# Fitting a nanobody to the lactose-specific IIa component of a PTS system

The surface this nanobody covers is almost entirely helical. It belongs to the lactose-specific IIa component of a phosphotransferase system (PTS) from Erysipelotrichales, and it is formed mainly by two stretches of helix that mix hydrophobic, polar and charged side chains.

Target sequence: MTDENNELILSAMGILTHAGDARLHTKEALKYVQALQFEKADACLKEAKKEITQAHAAQTEIIQAEARGVQYQYCMLFNHAQDTLMTINSEIELCSSLIDTFRSFAAMFVKKEES

Starting nanobody: QVQLVETGGGLVQPGGSLRLSCTASGFTFKLTIMRWVRQAPGKGLEWLSGILSGGGYTTYADSVKGRFTISRDNAKNTLYLQMNSLQPDDTAVYFCAAVVTEVDDDGLYVGARRYWGQGTQVTVSS

In silico complex, binder last:
Amino acid sequence: MTDENNELILSAMGILTHAGDARLHTKEALKYVQALQFEKADACLKEAKKEITQAHAAQTEIIQAEARGVQYQYCMLFNHAQDTLMTINSEIELCSSLIDTFRSFAAMFVKKEES
Amino acid sequence: QVQLVETGGGLVQPGGSLRLSCTASGFTFKLTIMRWVRQAPGKGLEWLSGILSGGGYTTYADSVKGRFTISRDNAKNTLYLQMNSLQPDDTAVYFCAAVVTEVDDDGLYVGARRYWGQGTQVTVSS
């Protein structure tokens, strides 16, 4: 197994591990949104963003090496890892929007109850 | 700032063992994939081993597989390389390496950069 292939598999495993952990944090954030605990939801999403940043770093290193002329063999695991990364990144962005939306709705209901 | 400091090198006889340490600071070590590389006299860098952030997956170059073991202690921000059955052609400067994220002024991800320490000398001779 070549050194380039070892790095590709290591990066693919790193992407999958970090993206998976990011998804777990994102699901926990959504539970806190359902309970209207927006500060806890924000904290969970912050942890998810830290994890997804590490997955992006691993992907970026491989892409930059390829652009510099490193030739990688085809690796279905790495392709799967990139697809997983992009899917979970979209889940994080949607979760962020849901937190903001429901925070605004909750604030409207508090004002209505006080009036 | 990112700092990586390798220690544990030295002179050892063929067949001997050494354990290298790499102490990290300036980044979130427990979230970072770590590697060991070496540079023999007059040669380029040779990739040796890598380990995931949690330690659940390791991989090795064929030249060291079975003799070297990579490990990490995330509570101590320390990476290790256990080297057994050392041979004269293992003589090199050994470096730990990390790919560390870069963020802009707003804290948004903009890229990553690879860092190495100063290295530690390992010499295997009779």

One stretch runs from target D3 to H18, and the other from K49 to E61. Numbering is sequential along each chain and follows no antibody scheme. The structures are computed, so every effect on binding is a prediction rather than a measurement. Each round makes one edit to the best design so far, called the reference, and compares the two.

## Round 1: S53D

The CDR2 edit S53D underperforms the starting design in silico. Binder S53 hydrogen-bonds to target H18, whereas the aspartate variant has no reliable modeled placement. The site may suit a small neutral hydroxyl better than a carboxylate, which is costly to strip of water.

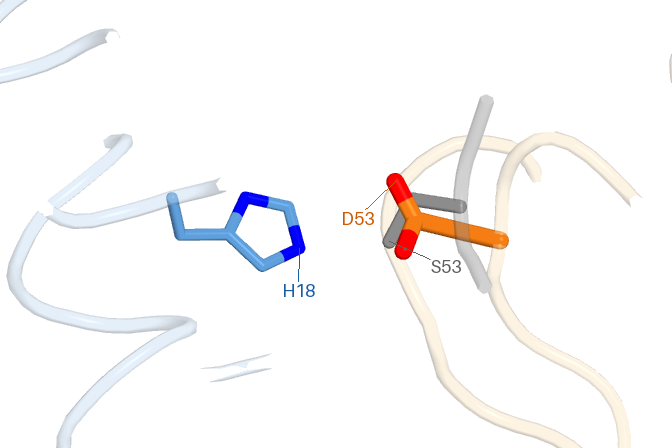
S53D beside target H18, with the old side chain in gray, the new one in orange and the target in blue. These views use one predicted model apiece and draw its polar contacts as dashes; the text goes by what most predictions agree on, which may be fewer bonds.

## Round 2: T59Y

T59Y, also in CDR2, performs about level with the reference in silico and is not carried forward. Threonine hydrogen-bonds to target N6 and rests against L10. Tyrosine touches N6, E7 and L10 and hydrogen-bonds to E7. Meanwhile, binder W47 loses its packing against N6 and its own hydrogen bond to E7, so gains and losses plausibly cancel.

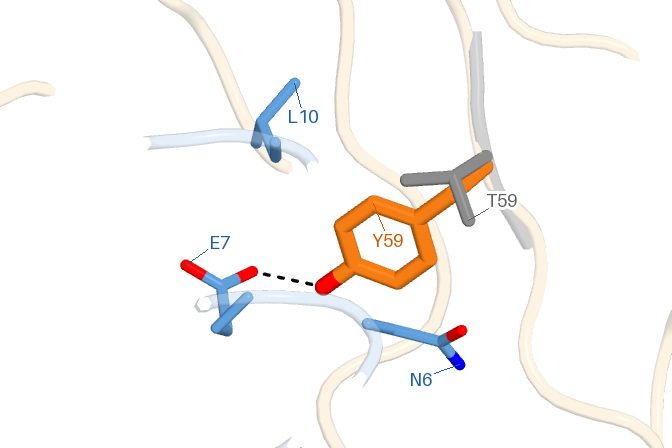
T59Y with target N6, E7 and L10.

## Round 3: R114N

With R114N in CDR3, the design underperforms in silico. Arginine forms a salt bridge with target E61, and the variant's binding position is uncertain. Shorter and uncharged, asparagine cannot supply that ion pair, which probably explains the drop.

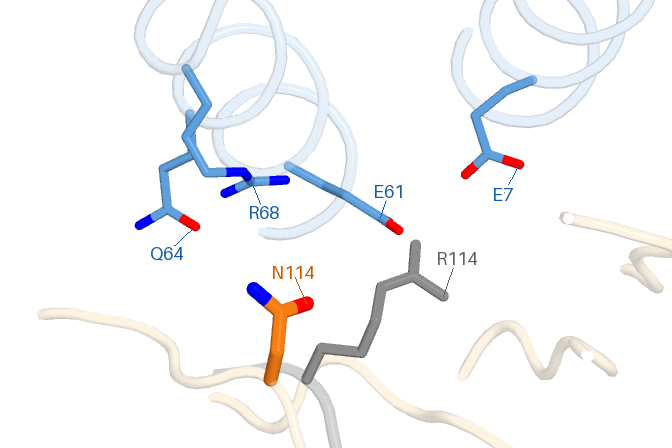
R114N with target E7, E61, Q64 and R68.

## Round 4: Y57V

In silico, Y57V underperforms the reference. This CDR2 tyrosine lies across a hydrophobic patch made of target I9, L10 and M13. The variant yields no dependable complex, but valine is likely too small to span the same patch.

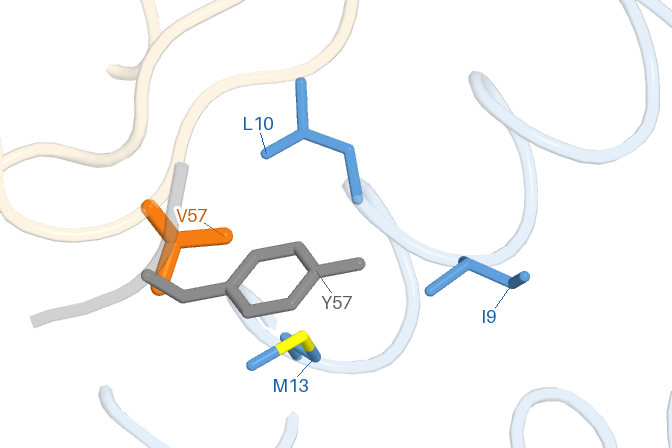
Y57V with target I9, L10 and M13.

## Round 5: L52G

Removing a CDR2 side chain with L52G gives a design that underperforms in silico. Leucine nestles against target L10 and M13, sharing them with binder Y57. The glycine variant cannot be placed with confidence, perhaps because it leaves a gap and loosens the loop.

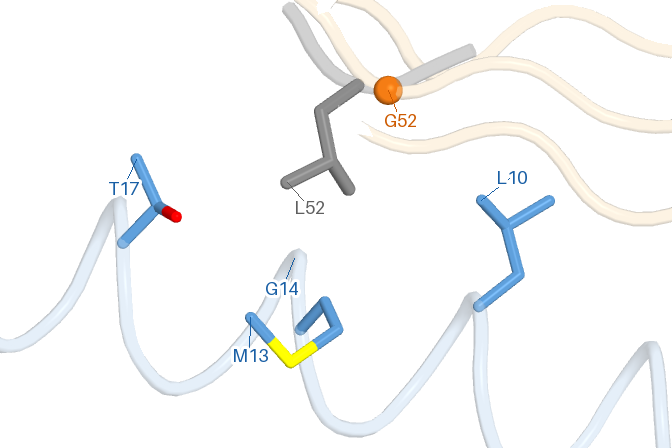
L52G with target L10, M13, G14 and T17.

## Round 6: R114H

R114H underperforms in silico. The CDR3 arginine that pairs with target E61 is again removed, and no clear binding arrangement emerges. Histidine has less reach and is mostly uncharged at neutral pH, so it may share asparagine's shortcomings.

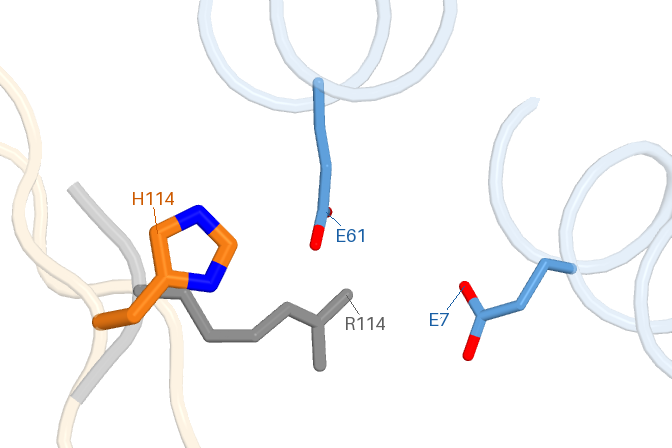
R114H with target E7 and E61.

## Round 7: T101H

The variant carrying T101H in CDR3 underperforms in silico. Threonine sits against target T53 and Q54, while the contacts of histidine remain unresolved. Its larger ring may be hard to accommodate so close to the helix.

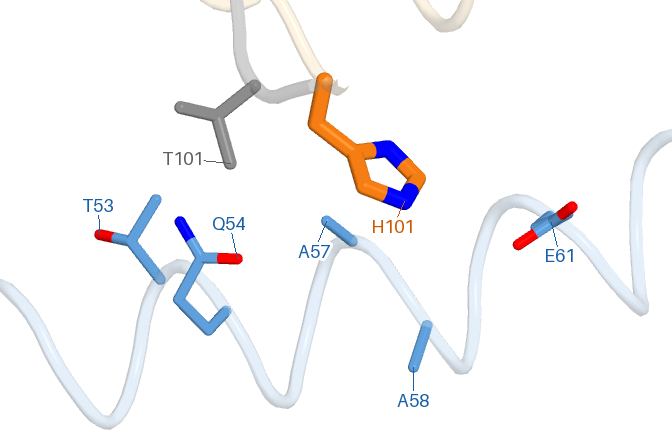
T101H with target T53, Q54, A57, A58 and E61.

## Round 8: G50R

G50R underperforms in silico by a wide margin. This CDR2 glycine only grazes target L10, and the arginine variant finds no convincing fit. Light contact need not mean spare room: a long, charged side chain here could crowd L10 or the binder's own neighboring residues.

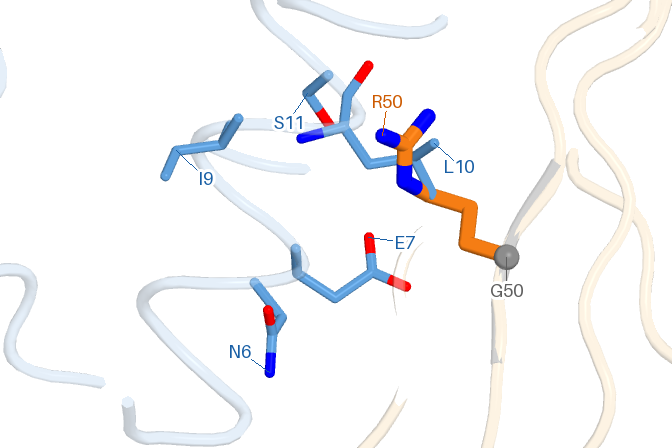
G50R laid onto the reference's pose, with target N6, E7, I9, L10 and S11.

## Round 9: I51L

The conservative CDR2 edit I51L underperforms in silico. Isoleucine makes only marginal contact with target L10, and the leucine variant has no trustworthy placement. The contacts do not explain this result.

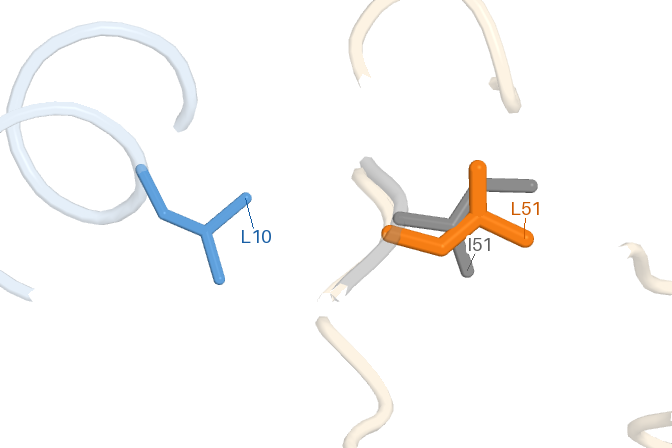
I51L with target L10.

## Round 10: L31G

In CDR1, L31G underperforms in silico. Leucine leans on target Q54 while its backbone hydrogen-bonds to H18. The variant's position on the target is unclear. Glycine retains the backbone groups, so the likely costs are lost packing and added flexibility.

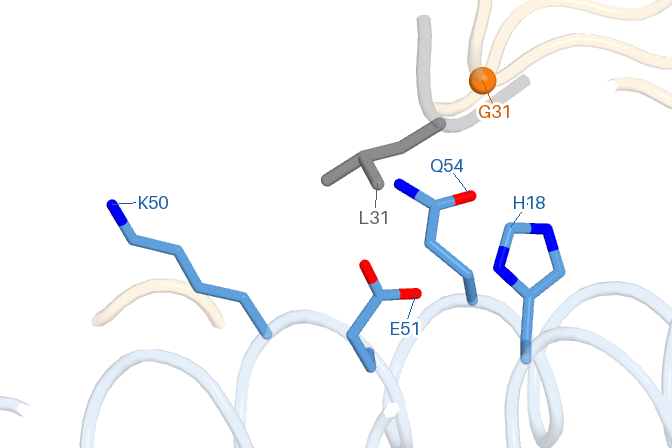
L31G with target H18, K50, E51 and Q54.

## Round 11: I33F

Enlarging a CDR1 side chain with I33F makes the design underperform in silico. Isoleucine packs against target L10, and no reliable complex is obtained with phenylalanine. Both residues are hydrophobic, which suggests a problem of size or shape.

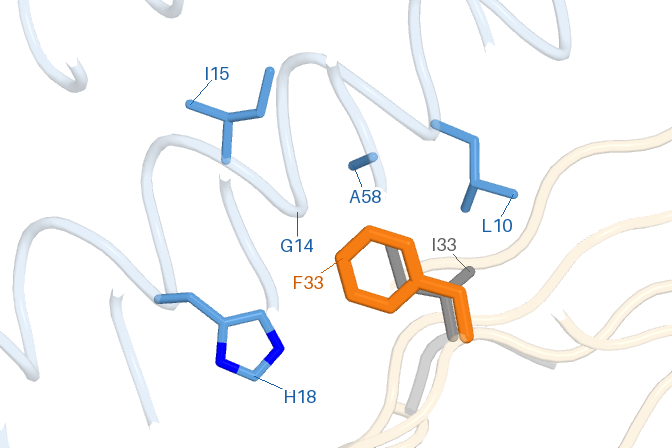
I33F with target L10, G14, I15, H18 and A58.

## Round 12: Y109S

Y109S roughly matches the reference in silico, so the starting design stays in place. The CDR3 tyrosine covers target T53 and A57, whereas serine merely brushes T53. Binder L52 also loses its packing against target L10. The contacts leave it unexplained why these losses cost so little.

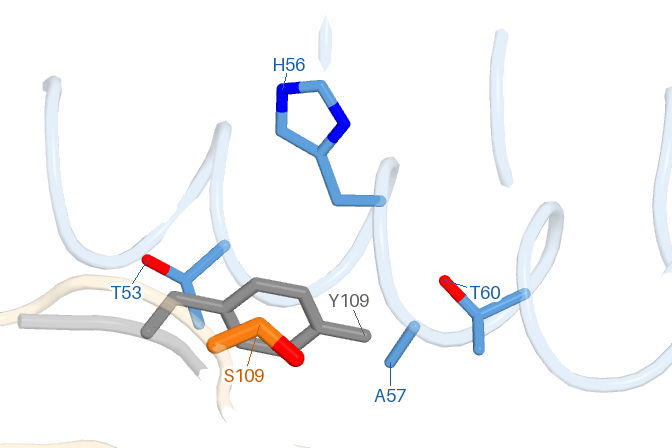
Y109S with target T53, H56, A57 and T60.

## Round 13: V99P

V99P in CDR3 far outperforms the starting design in silico and becomes the reference. Proline packs against target E61 just as valine does, and the differences appear elsewhere. Binder D106 gains a backbone hydrogen bond to target K49. Less favorably, binder D62 approaches the like-charged target D3, binder R35 stops packing against target L10, and binder T59 loses its hydrogen bond to target N6.

These exchanges alone hardly account for so large a gain. Because proline restricts backbone rotation, one reasonable inference is that it holds CDR3 in a shape suited to the target.

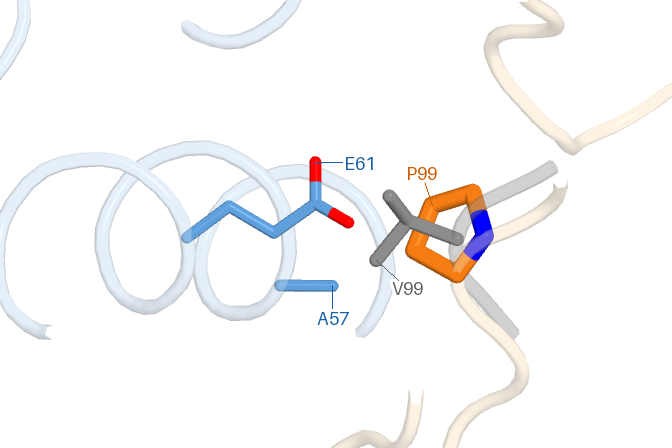
V99P with target A57 and E61.

## Round 14: Y109G

Made on the new reference, Y109G severely underperforms in silico. Here the tyrosine lies along target T53, H56 and A57 and hydrogen-bonds to T60, while the glycine variant cannot be reliably positioned.

Serine is tolerated in round 12, but in a design without P99. The tyrosine may matter more now that it engages more of the helix, or glycine may make CDR3 too mobile.

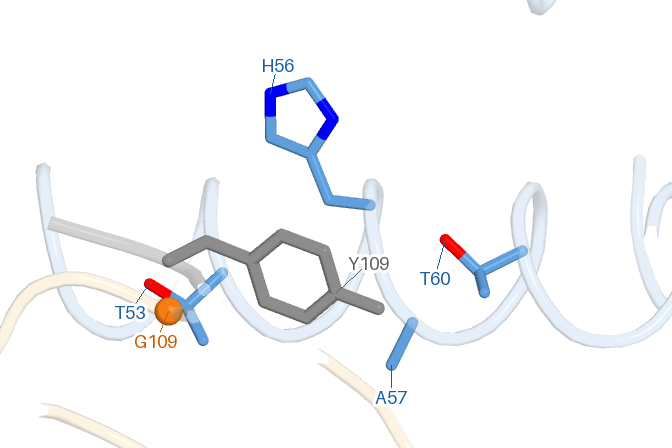
Y109G with target T53, H56, A57 and T60.

## Round 15: R114K

R114K keeps the positive charge and underperforms in silico. Arginine's salt bridge with target E61 gives way to a glancing contact from lysine. Together with the asparagine and histidine results, this suggests that the position needs arginine's reach and broad guanidinium group as well as its charge.

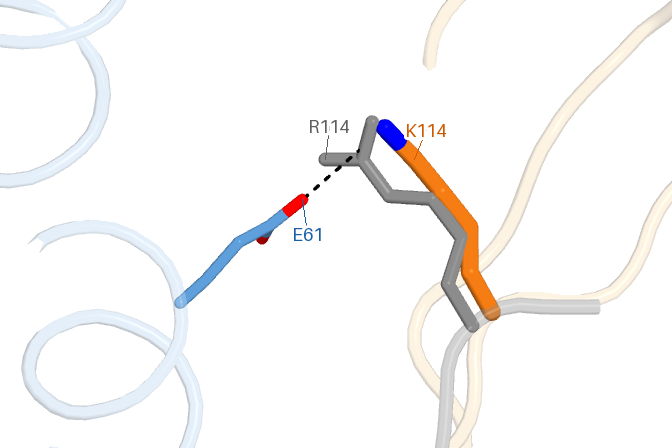
R114K with target E61.

## Round 16: L108Y

With L108Y in CDR3, the design greatly outperforms the reference in silico, and the edit is carried forward alongside V99P. Leucine rests against target K49. Tyrosine keeps that contact and also reaches target E93, in another helical stretch. The longer aromatic side chain probably helps by widening the surface covered.

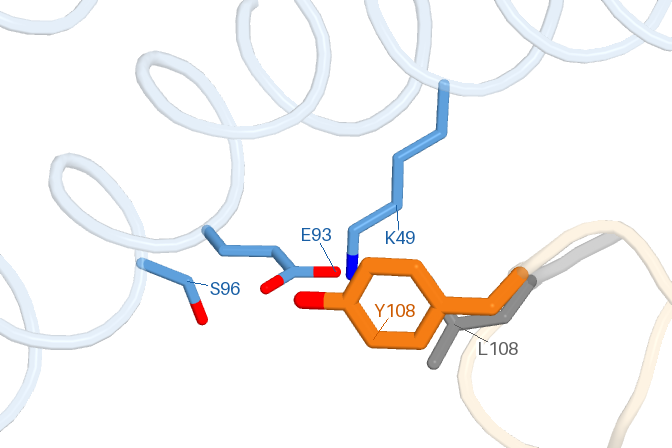
L108Y with target K49, E93 and S96.

## Round 17: Y109Q

Y109Q underperforms the updated reference heavily in silico. Tyrosine again packs along target T53, H56 and A57 and hydrogen-bonds to T60, and the variant gives no credible bound model. Glutamine can form hydrogen bonds but lacks the flat, rigid ring that designs containing P99 appear to rely on.

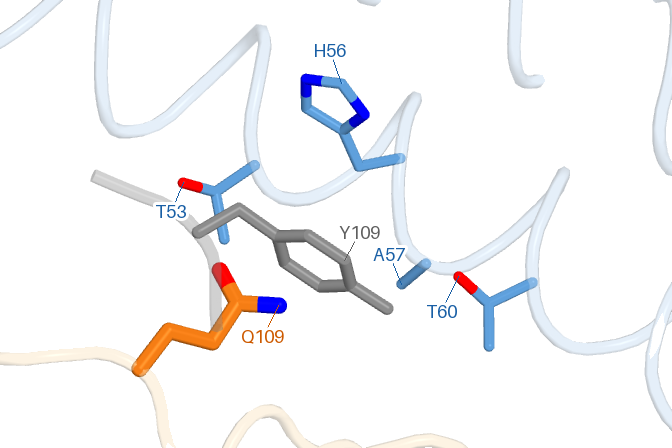
Y109Q laid onto the reference's pose, with target T53, H56, A57 and T60.

## The resulting design

The best design of the series carries V99P and L108Y. It far outperforms the starting nanobody in silico, and its interface is predicted with confidence.

Final sequence: QVQLVETGGGLVQPGGSLRLSCTASGFTFKLTIMRWVRQAPGKGLEWLSGILSGGGYTTYADSVKGRFTISRDNAKNTLYLQMNSLQPDDTAVYFCAAPVTEVDDDGYYVGARRYWGQGTQVTVSS

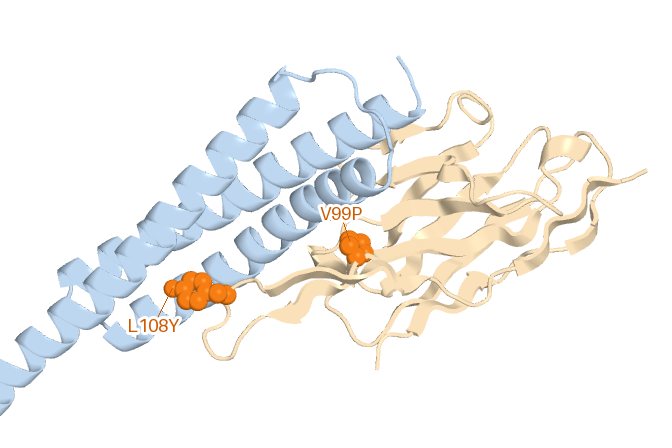
The whole final complex, with the target in pale blue, the binder in pale orange and the side chains of binder P99 and Y108 as orange spheres.

## What this target wants from a binder

On the first helix, the predictions favor closely fitted hydrophobic side chains around target L10 and M13, supplied by binder I33, L52 and Y57. Polar contacts flank this patch. Binder S53 and the backbone of L31 hydrogen-bond to target H18, binder W47 hydrogen-bonds to target E7, and binder R35 forms salt bridges with target E7 and E61. R35 and W47 are never edited, so their importance is inferred from contacts alone.

In CDR3, the predictions favor proline at 99, tyrosine at 108 to span target K49 and E93, and arginine at 114 to pair with target E61. With P99 present, they also favor tyrosine at 109, lying along the helix from target T53 to T60.

They disfavor added bulk at binder positions 33, 50 and 101, a negative charge at 53, and smaller side chains at 31, 52 and 57. Even the conservative edits I51L and R114K weaken predicted binding, so a side chain's exact shape deserves as much attention as its chemical class.